Nanobody designs against a Microbacteriaceae DNA mismatch repair protein

Target, a DNA mismatch repair protein from Microbacteriaceae (possibly a single domain): MSAIATNATRTREPFPDVVPGLQISPAAPGLWRVTRPQGAVLGHIEQRGVGAELRFGAKRLVAGGIRSIELGEFWSSRDAAEVFR

Starting nanobody, numbered sequentially along the chain: QVQLVESGGGLVQAGASLRLSCAASGSVLSGGSYLLGWYRQAPGKQRELVAAIFARNGRTNYADSVKGRFTISRDRAKNMVYLQMNSLKPEDTAVYYCNFVRVTDDDATVSWGQGTQVTVSS

Predicted structure:
């Protein structure tokens, strides 16, 4: 891994937390899709920043998936997921 | 629509304490499924989460830089959310914003206050 890759490259990783009532799966590098057990897509969690500035943003899909609303930005993946509960 | 009004900011010396308050409109905090938060923005920096509390289960989270010094709390009966800030440091200088998020089956409500300035001198 090069120094550039350390700052810019994100890999497609499993979501690190299990959150009751949600299924959270990789959609792209640094991006996870949040769904209910019945398959309804609620929104996404995205990785932002790198290193000590790493954060997790949560967005809710609304209007049938046409728009998304920023729900917040959290220091942990678990808290970003918790907002969908 | 939820209206939020912050208060309690000011100029203090390093090591001092302040308590920020945020008044929420109506009885919107009577429900059990929302997130209350405090964000801050220092000059030249991006807005960052300081503290949050989830209404569903009372779970809190804090930025590492404030853990052990800051405490978020709420008073549901008075529709107030608070940030107790102890052992303040010059790097805590910022505009502090109160934030409300409620996710529903069809939509989400996200509201911000106008901010209150906190300045910590050395």
């Amino acid at each position: 891994m090069s120094a550039i890759a350390t700052n810019a490259t994100r890999t497609r990783e499993p979501f690190p937390d299990v959150v009751p009532g949600l299924q959270i799966s990789p959609a792209a590098p640094g991006l996870w899709r949040v769904t209910r057990p019945q398959g309804a897509v609620l929104g996404h969690i995205e990785q932002r920043g790198v290193g000590a500035e790493l954060r997790f943003g949560a967005k809710r899909l609304v209007a049938g998936g046409i728009r998304s609303i920023e729900l917040g930005e959290f220091w942990s993946s678990r808290d970003a997921a918790e907002v969908f509960r | 629509q939820v209206q939020l009004v912050e208060s309690g900011g000011g100029l203090v010396q390093a090591g001092a304490s302040l308590r920020l308050s945020c008044a929420a409109s109506g009885s919107v905090l009577s429900g059990g499924s929302y997130l209350l938060g405090w964000y801050r923005q220092a000059p030249g920096k991006q807005r960052e989460l300081v503290a949050a509390i989830f209404a569903r289960n009372g779970r809190t989270n804090y930025a590492d830089s404030v853990k052990g010094r800051f405490t978020i709390s709420r008073d549901r009966a008075k529709n107030m959310v608070y940030l107790q800030m102890n052992s303040l440091k010059p790097e805590d200088t910022a505009v502090y914003y109160c934030n409300f998020v409620r996710v529903t089956d069809d939509d989400a409500t996200v509201s911000w206050g106008q901010g209150t300035q906190v300045t910590v001198s050395s």

The structures here are computed, so every effect on binding is a prediction rather than a measurement.

The first design applies p.Phe54Asn, p.Asp105Pro and p.Thr109Asp to the starting nanobody, our baseline. Phe54 in CDR2 packs against target Asp79, Glu82 and Val83. In CDR3, the Asp105 backbone hydrogen-bonds to target Arg60, while Thr109 has no lasting contact. Together, the swaps are predicted to be detrimental to binding. No reliable pose emerges. Losing an aromatic ring or constraining the loop with proline could each be responsible.

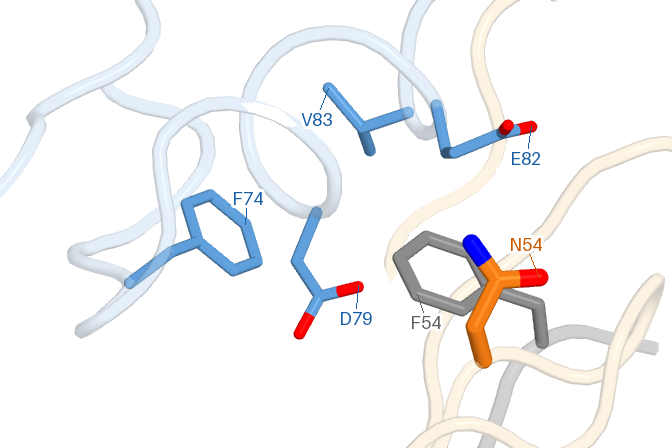
p.Phe54Asn beside target Phe74, Asp79, Glu82 and Val83, with the old side chain gray, the new one orange and target residues blue. Throughout, dashed lines are the polar contacts of just the one model drawn; some don't hold up in repeat predictions, and the text doesn't count them.

Next, p.Phe54Asn is combined with p.Leu35Ile and p.Val103Leu. Leu35 in CDR1 rests on target Phe74 and Val83, and Val103 in CDR3 on target Leu71. The predicted outcome is a loss of binding, again without a dependable pose. The shared swap at 54 is a suspect, but neither design isolates it.

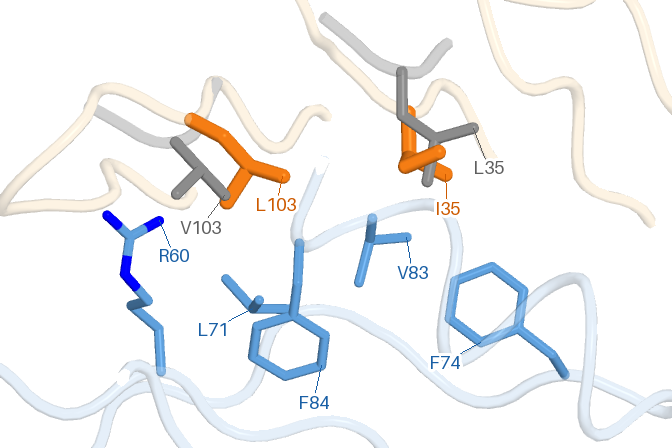
p.Val103Leu and p.Leu35Ile with target Arg60, Leu71, Phe74, Val83 and Phe84.

Another design carries p.Arg56Pro, p.Val101Phe and p.Thr104Ile. Arg56 in CDR2 lies against target Arg85 and hydrogen-bonds to its backbone. In CDR3, Val101 contacts target Leu71, and the Thr104 backbone bonds to target Arg60. This variant is expected to bind more weakly than the baseline. Its placement is uncertain, leaving the cause unresolved.

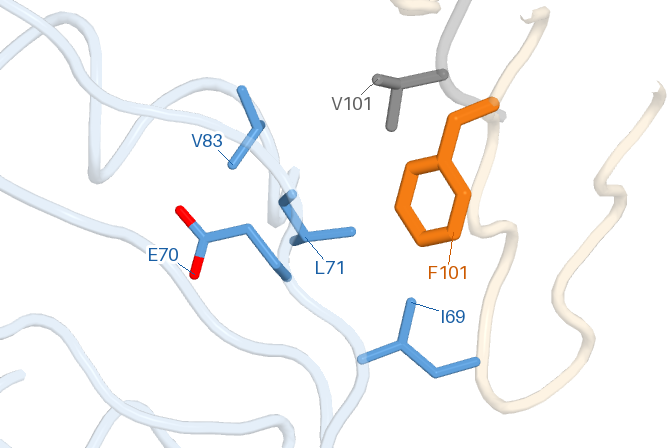
p.Val101Phe near target Ile69, Glu70, Leu71 and Val83.

The swap p.Asp106Asn removes a charge from a CDR3 residue that only grazes target Arg60. The predicted interface is better than the baseline's. Asn106 remains peripheral, while binder Arg56 loses its hydrogen bond to target Arg85 and binder Ala108 leaves target Arg60. These contacts do not explain the gain. The design becomes the baseline.

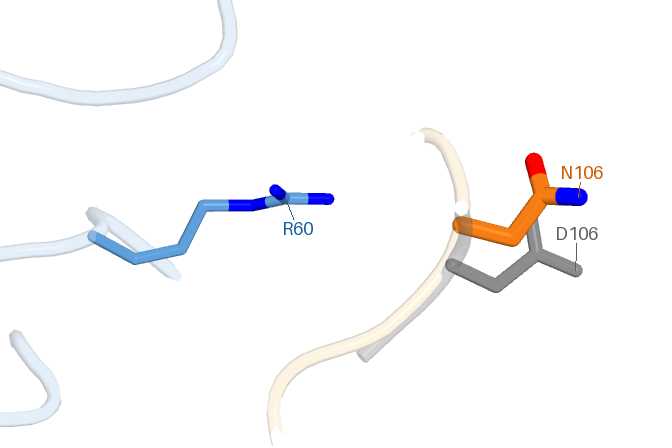
p.Asp106Asn beside target Arg60.

In CDR2, p.Asn61Ile replaces an amide that hydrogen-bonds to and packs against target Asp79. This raises predicted affinity substantially. Ile61 still lies against Asp79 and also reaches target Phe74. Binder Leu49 gains packing on target Trp75, binder Arg56 forms a salt bridge with target Glu82, and binder Ala108 returns to target Arg60. Covering an aromatic surface with a hydrophobic side chain probably outweighs the lost hydrogen bond. Ile61 joins the baseline.

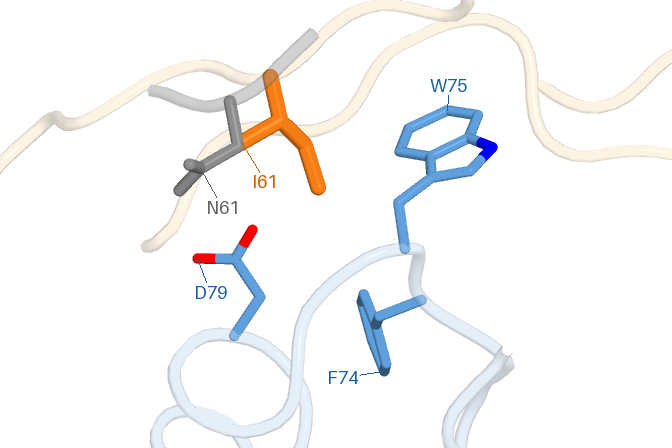
p.Asn61Ile with target Phe74, Trp75 and Asp79.

With p.Thr104Val, a methyl replaces the hydroxyl of a residue whose backbone bonds to target Arg60. The swap is predicted to be highly detrimental to binding. That bond survives and binder Val103 gains contact with Arg60, but binder Phe54 comes off target Asp79. Threonine may help shape the loop, though the contacts give no clear explanation.

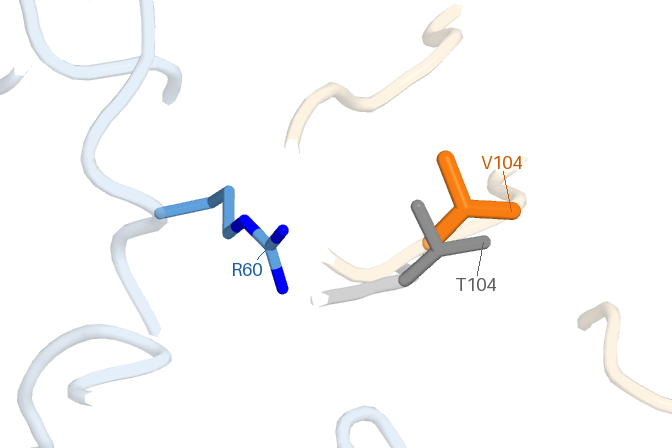
p.Thr104Val beside target Arg60.

The swap p.Ala108Trp enlarges a small CDR3 residue that sits against target Arg60. The modeled outcome is a large loss of binding, with no trustworthy pose. There may be too little room here for an indole ring.

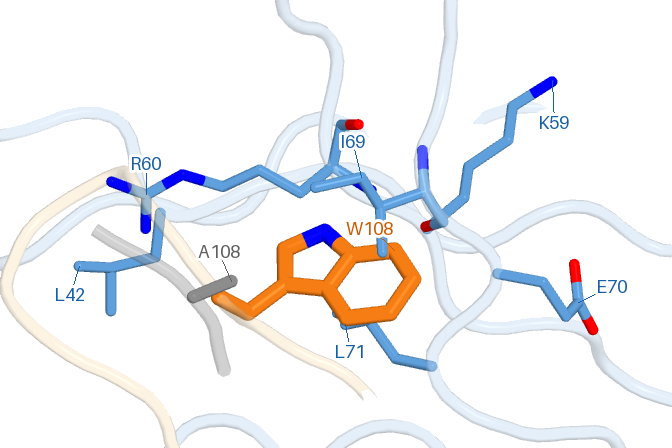
p.Ala108Trp laid onto the earlier pose, near target Leu42, Lys59, Arg60, Ile69, Glu70 and Leu71.

In CDR2, p.Asn57Leu changes a residue that only brushes target Glu82 in the current baseline. Predicted binding is about as strong as before. Leu57 skims target Glu82 and Arg85, and binder Arg56 loses its salt bridge. This charged edge probably offers leucine little to bury against. The baseline keeps Asn57.

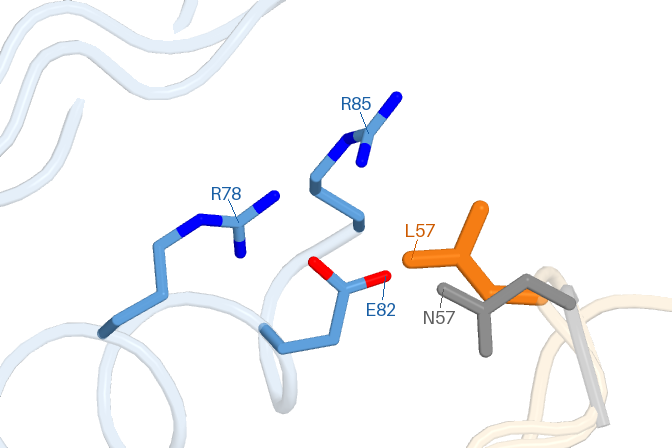
p.Asn57Leu with target Arg78, Glu82 and Arg85.

The next design combines p.Phe54Val, p.Arg56Ser and p.Arg59Leu in CDR2. Phe54 now rests on target Asp79 and Glu82, while Arg56 and Arg59 form salt bridges with Glu82 and Asp79, respectively. Arg56 also sits near the like charges of target Arg78 and Arg85. The predicted interface is far worse than the baseline's, and no convincing pose is found. Removing the ring and both positive charges plausibly leaves the acidic target helix without partners.

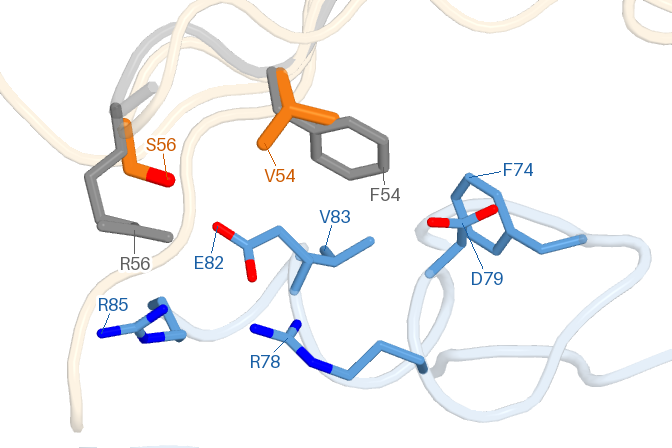
p.Phe54Val and p.Arg56Ser laid onto the earlier pose, with target Phe74, Arg78, Asp79, Glu82, Val83 and Arg85.

The swaps p.Leu35Ile, p.Phe54Asp and p.Thr104Ser alter residues that contact, respectively, target Phe74, the acidic helix and Arg60. Together they lower predicted affinity sharply. The binder adopts a different pose: Ile35 meets target Ala63, Ile66 and Arg67, Asp54 packs on Ile66 and forms a salt bridge with Arg67, and Ser104 grazes target Ile69. Repulsion between Asp54 and the target's Asp79 and Glu82 could disfavor the original site, although that swap is not tested alone.

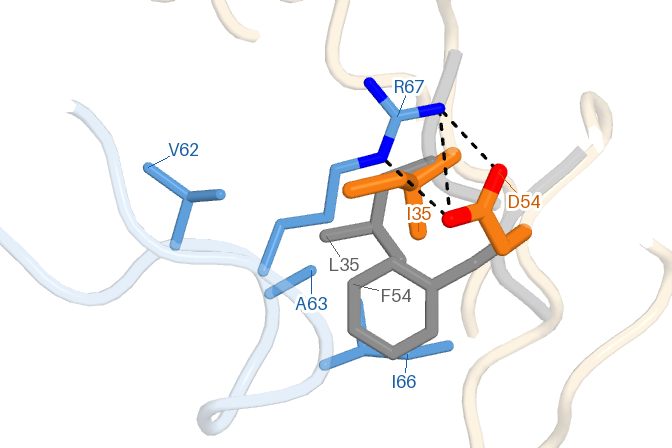
p.Leu35Ile and p.Phe54Asp, with the old binder laid onto the new pose, near target Val62, Ala63, Ile66 and Arg67.

Alone, p.Phe54Tyr adds a hydroxyl to the ring lying on target Asp79 and Glu82. It is predicted to be very detrimental to binding. Tyr54 keeps Glu82 and hydrogen-bonds to the backbone of target Val83, but leaves Asp79. Binder Ser33 loses its bond to target Arg85 and binder Arg56 its salt bridge, while framework contacts rearrange around target Glu73 and Trp75. The longer side chain seems to seat CDR2 less well, despite the new hydrogen bond.

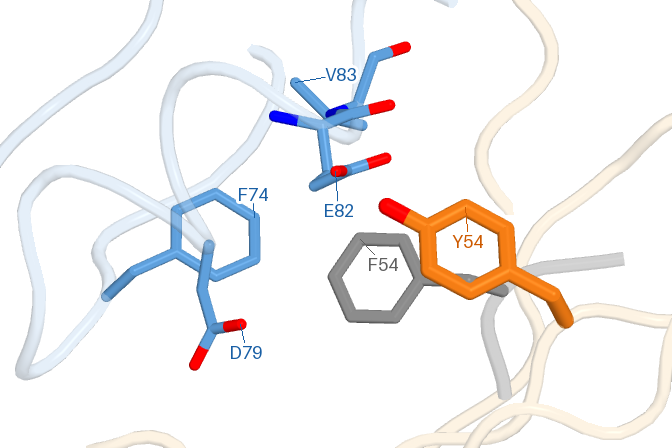
p.Phe54Tyr with target Phe74, Asp79, Glu82 and Val83.

In CDR3, p.Val110Ile adds one carbon to a side chain touching target Ile69. The predicted outcome is a large loss of binding. Ile110 keeps Ile69 and also reaches target Leu71, so the contacts do not account for the drop.

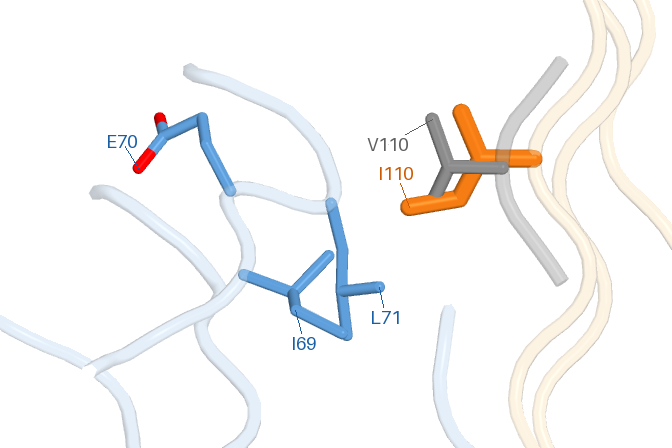
p.Val110Ile beside target Ile69, Glu70 and Leu71.

The swap p.Phe54Trp puts a larger ring system where phenylalanine meets target Asp79 and Glu82. This variant is expected to bind much more weakly than the baseline. Trp54 packs on target Glu82 and Val83 but leaves Asp79, and binder Arg56 loses its salt bridge and its packing on target Arg85. The resemblance to tyrosine suggests a site sized for phenylalanine.

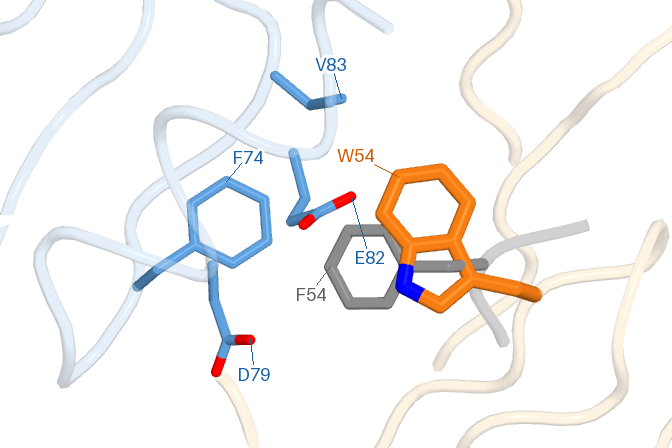
p.Phe54Trp with target Phe74, Asp79, Glu82 and Val83.

The swap p.Asp105Arg reverses a charge. In the baseline, Asp105 forms a salt bridge with target Arg36, packs on Arg36 and Ala40, and bonds through its backbone to target Arg60. The predicted interface is far poorer. Arg105 retains only the backbone bond, and contacts gained by binder Tyr39, Val101 and Val103 do not compensate. A positive side chain probably suits this arginine-bearing patch badly.

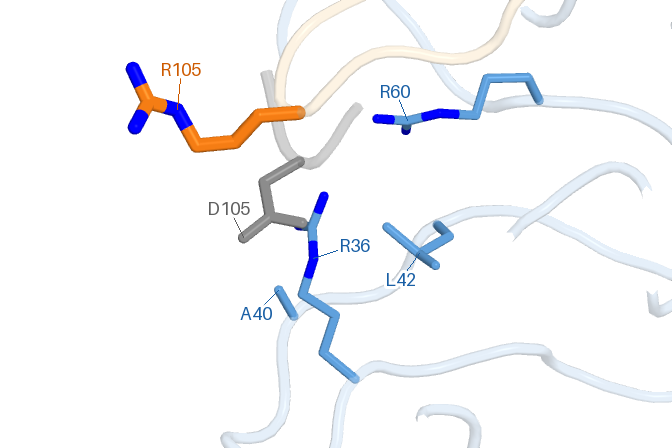
p.Asp105Arg with target Arg36, Ala40, Leu42 and Arg60.

With p.Thr104Trp, a bulky side chain replaces the threonine whose backbone meets target Arg60. Predicted affinity falls steeply. The backbone bond persists and a few contacts appear elsewhere, but the indole finds no partner. Binder Phe54 again leaves target Asp79, and binder Arg56 loses contacts with target Glu82 and Arg85. As with valine, the effect may be indirect, through loop shape.

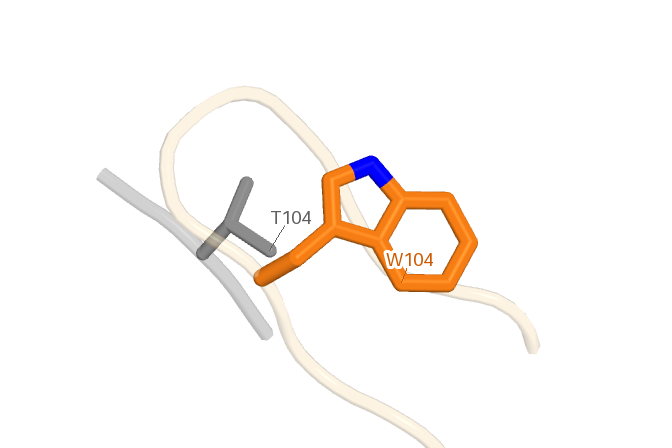
p.Thr104Trp, with no target residue close enough to be drawn.

The following design combines p.Ile61Tyr, p.Val101Tyr and p.Ala108Ile. Ile61 lies on target Phe74 and Asp79, Val101 on target Leu71, and Ala108 on target Arg60. The set is predicted to be strongly detrimental to binding and yields no reliable pose. All three swaps add bulk, so crowding is plausible, but none can be singled out.

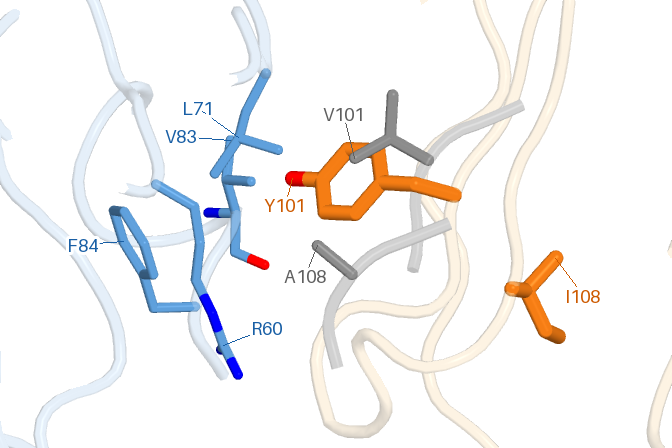
p.Val101Tyr and p.Ala108Ile laid onto the earlier pose, with target Arg60, Leu71, Val83 and Phe84.

The swaps p.Ser33Gly, p.Leu35Ala and p.Asn106Ser shorten three side chains. In CDR1, Ser33 hydrogen-bonds to the backbone of target Arg85 and Leu35 packs on target Phe74, while Asn106 in CDR3 hardly reaches target Arg60. The predicted outcome is a gain in binding. Gly33 and Ser106 make only glancing contact, and Ala35 has no steady partner. Elsewhere, binder Arg56 trades its salt bridge for a hydrogen bond to the target Arg85 backbone, binder Asn57 packs on target Glu82, and binder Ile61 reaches target Trp75. Binder Val110 leaves target Ile69. A slimmer CDR1 may let CDR2 settle better, though the credit belongs to the set. All three enter the baseline.

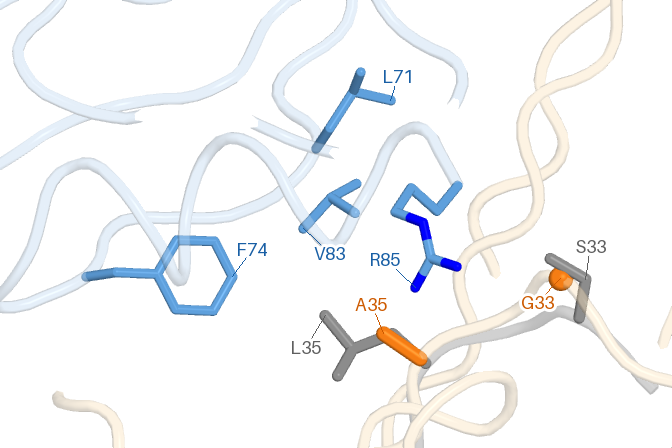
p.Ser33Gly and p.Leu35Ala with target Leu71, Phe74, Val83 and Arg85.

Another design combines p.Gly33Ala, p.Phe54Tyr and p.Asp105Glu. Gly33 skims target Arg85, Phe54 now contacts target Phe74 as well as Asp79 and Glu82, and Asp105 pairs with target Arg36. Predicted binding is much weaker than the baseline's, with no dependable pose. Tyr54 was already costly alone, so the effects of the other two swaps remain unknown.

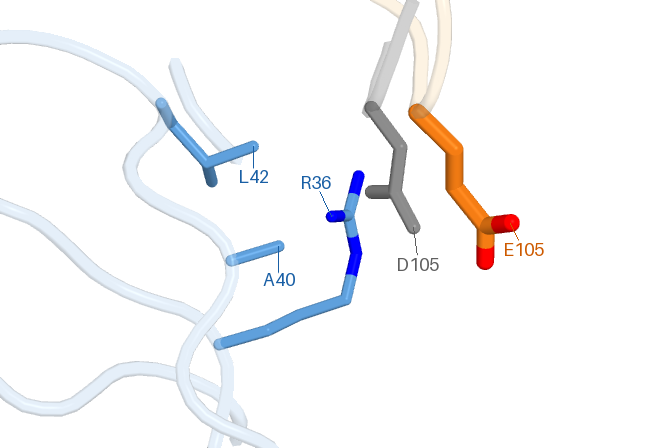
p.Asp105Glu near target Arg36, Ala40 and Leu42.

The best design carries p.Ser33Gly, p.Leu35Ala, p.Asn61Ile and p.Asp106Ser. Its interface is modeled with confidence, and it is predicted to bind far better than the starting nanobody.

Final sequence: QVQLVESGGGLVQAGASLRLSCAASGSVLSGGGYALGWYRQAPGKQRELVAAIFARNGRTIYADSVKGRFTISRDRAKNMVYLQMNSLKPEDTAVYYCNFVRVTDSDATVSWGQGTQVTVSS

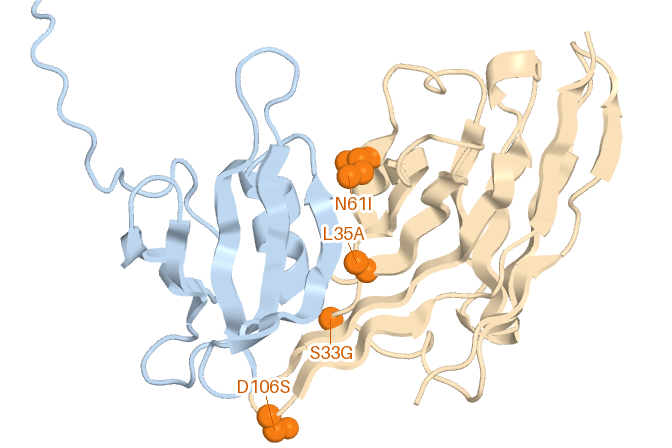
The whole final complex, with the target pale blue, the binder pale orange and side chains that differ from the start shown as orange spheres.

For this target, the predictions favor hydrophobic cover over its Phe74 and Trp75, supplied by binder Leu49, Phe54, Ile61 and Ala63. Isoleucine in place of asparagine at binder position 61 gives the largest single predicted gain, and position 54 favors phenylalanine over tyrosine or tryptophan. Around this core, binder Arg59 pairs with target Asp79, Asn57 hydrogen-bonds to target Glu82, and Arg56 meets target Arg85, although leucine is tolerated at 57.

In CDR3, the favored design keeps valines at 101 and 103 against target Leu71, Thr104 with its backbone bonded to target Arg60, and an acidic Asp105 facing target Arg36. Small residues at binder positions 33, 35 and 106 are favored as a group. The predictions argue against a positive charge at 105, valine or tryptophan at 104, and extra bulk at 54, 108 or 110, even where the larger side chain picks up a new contact.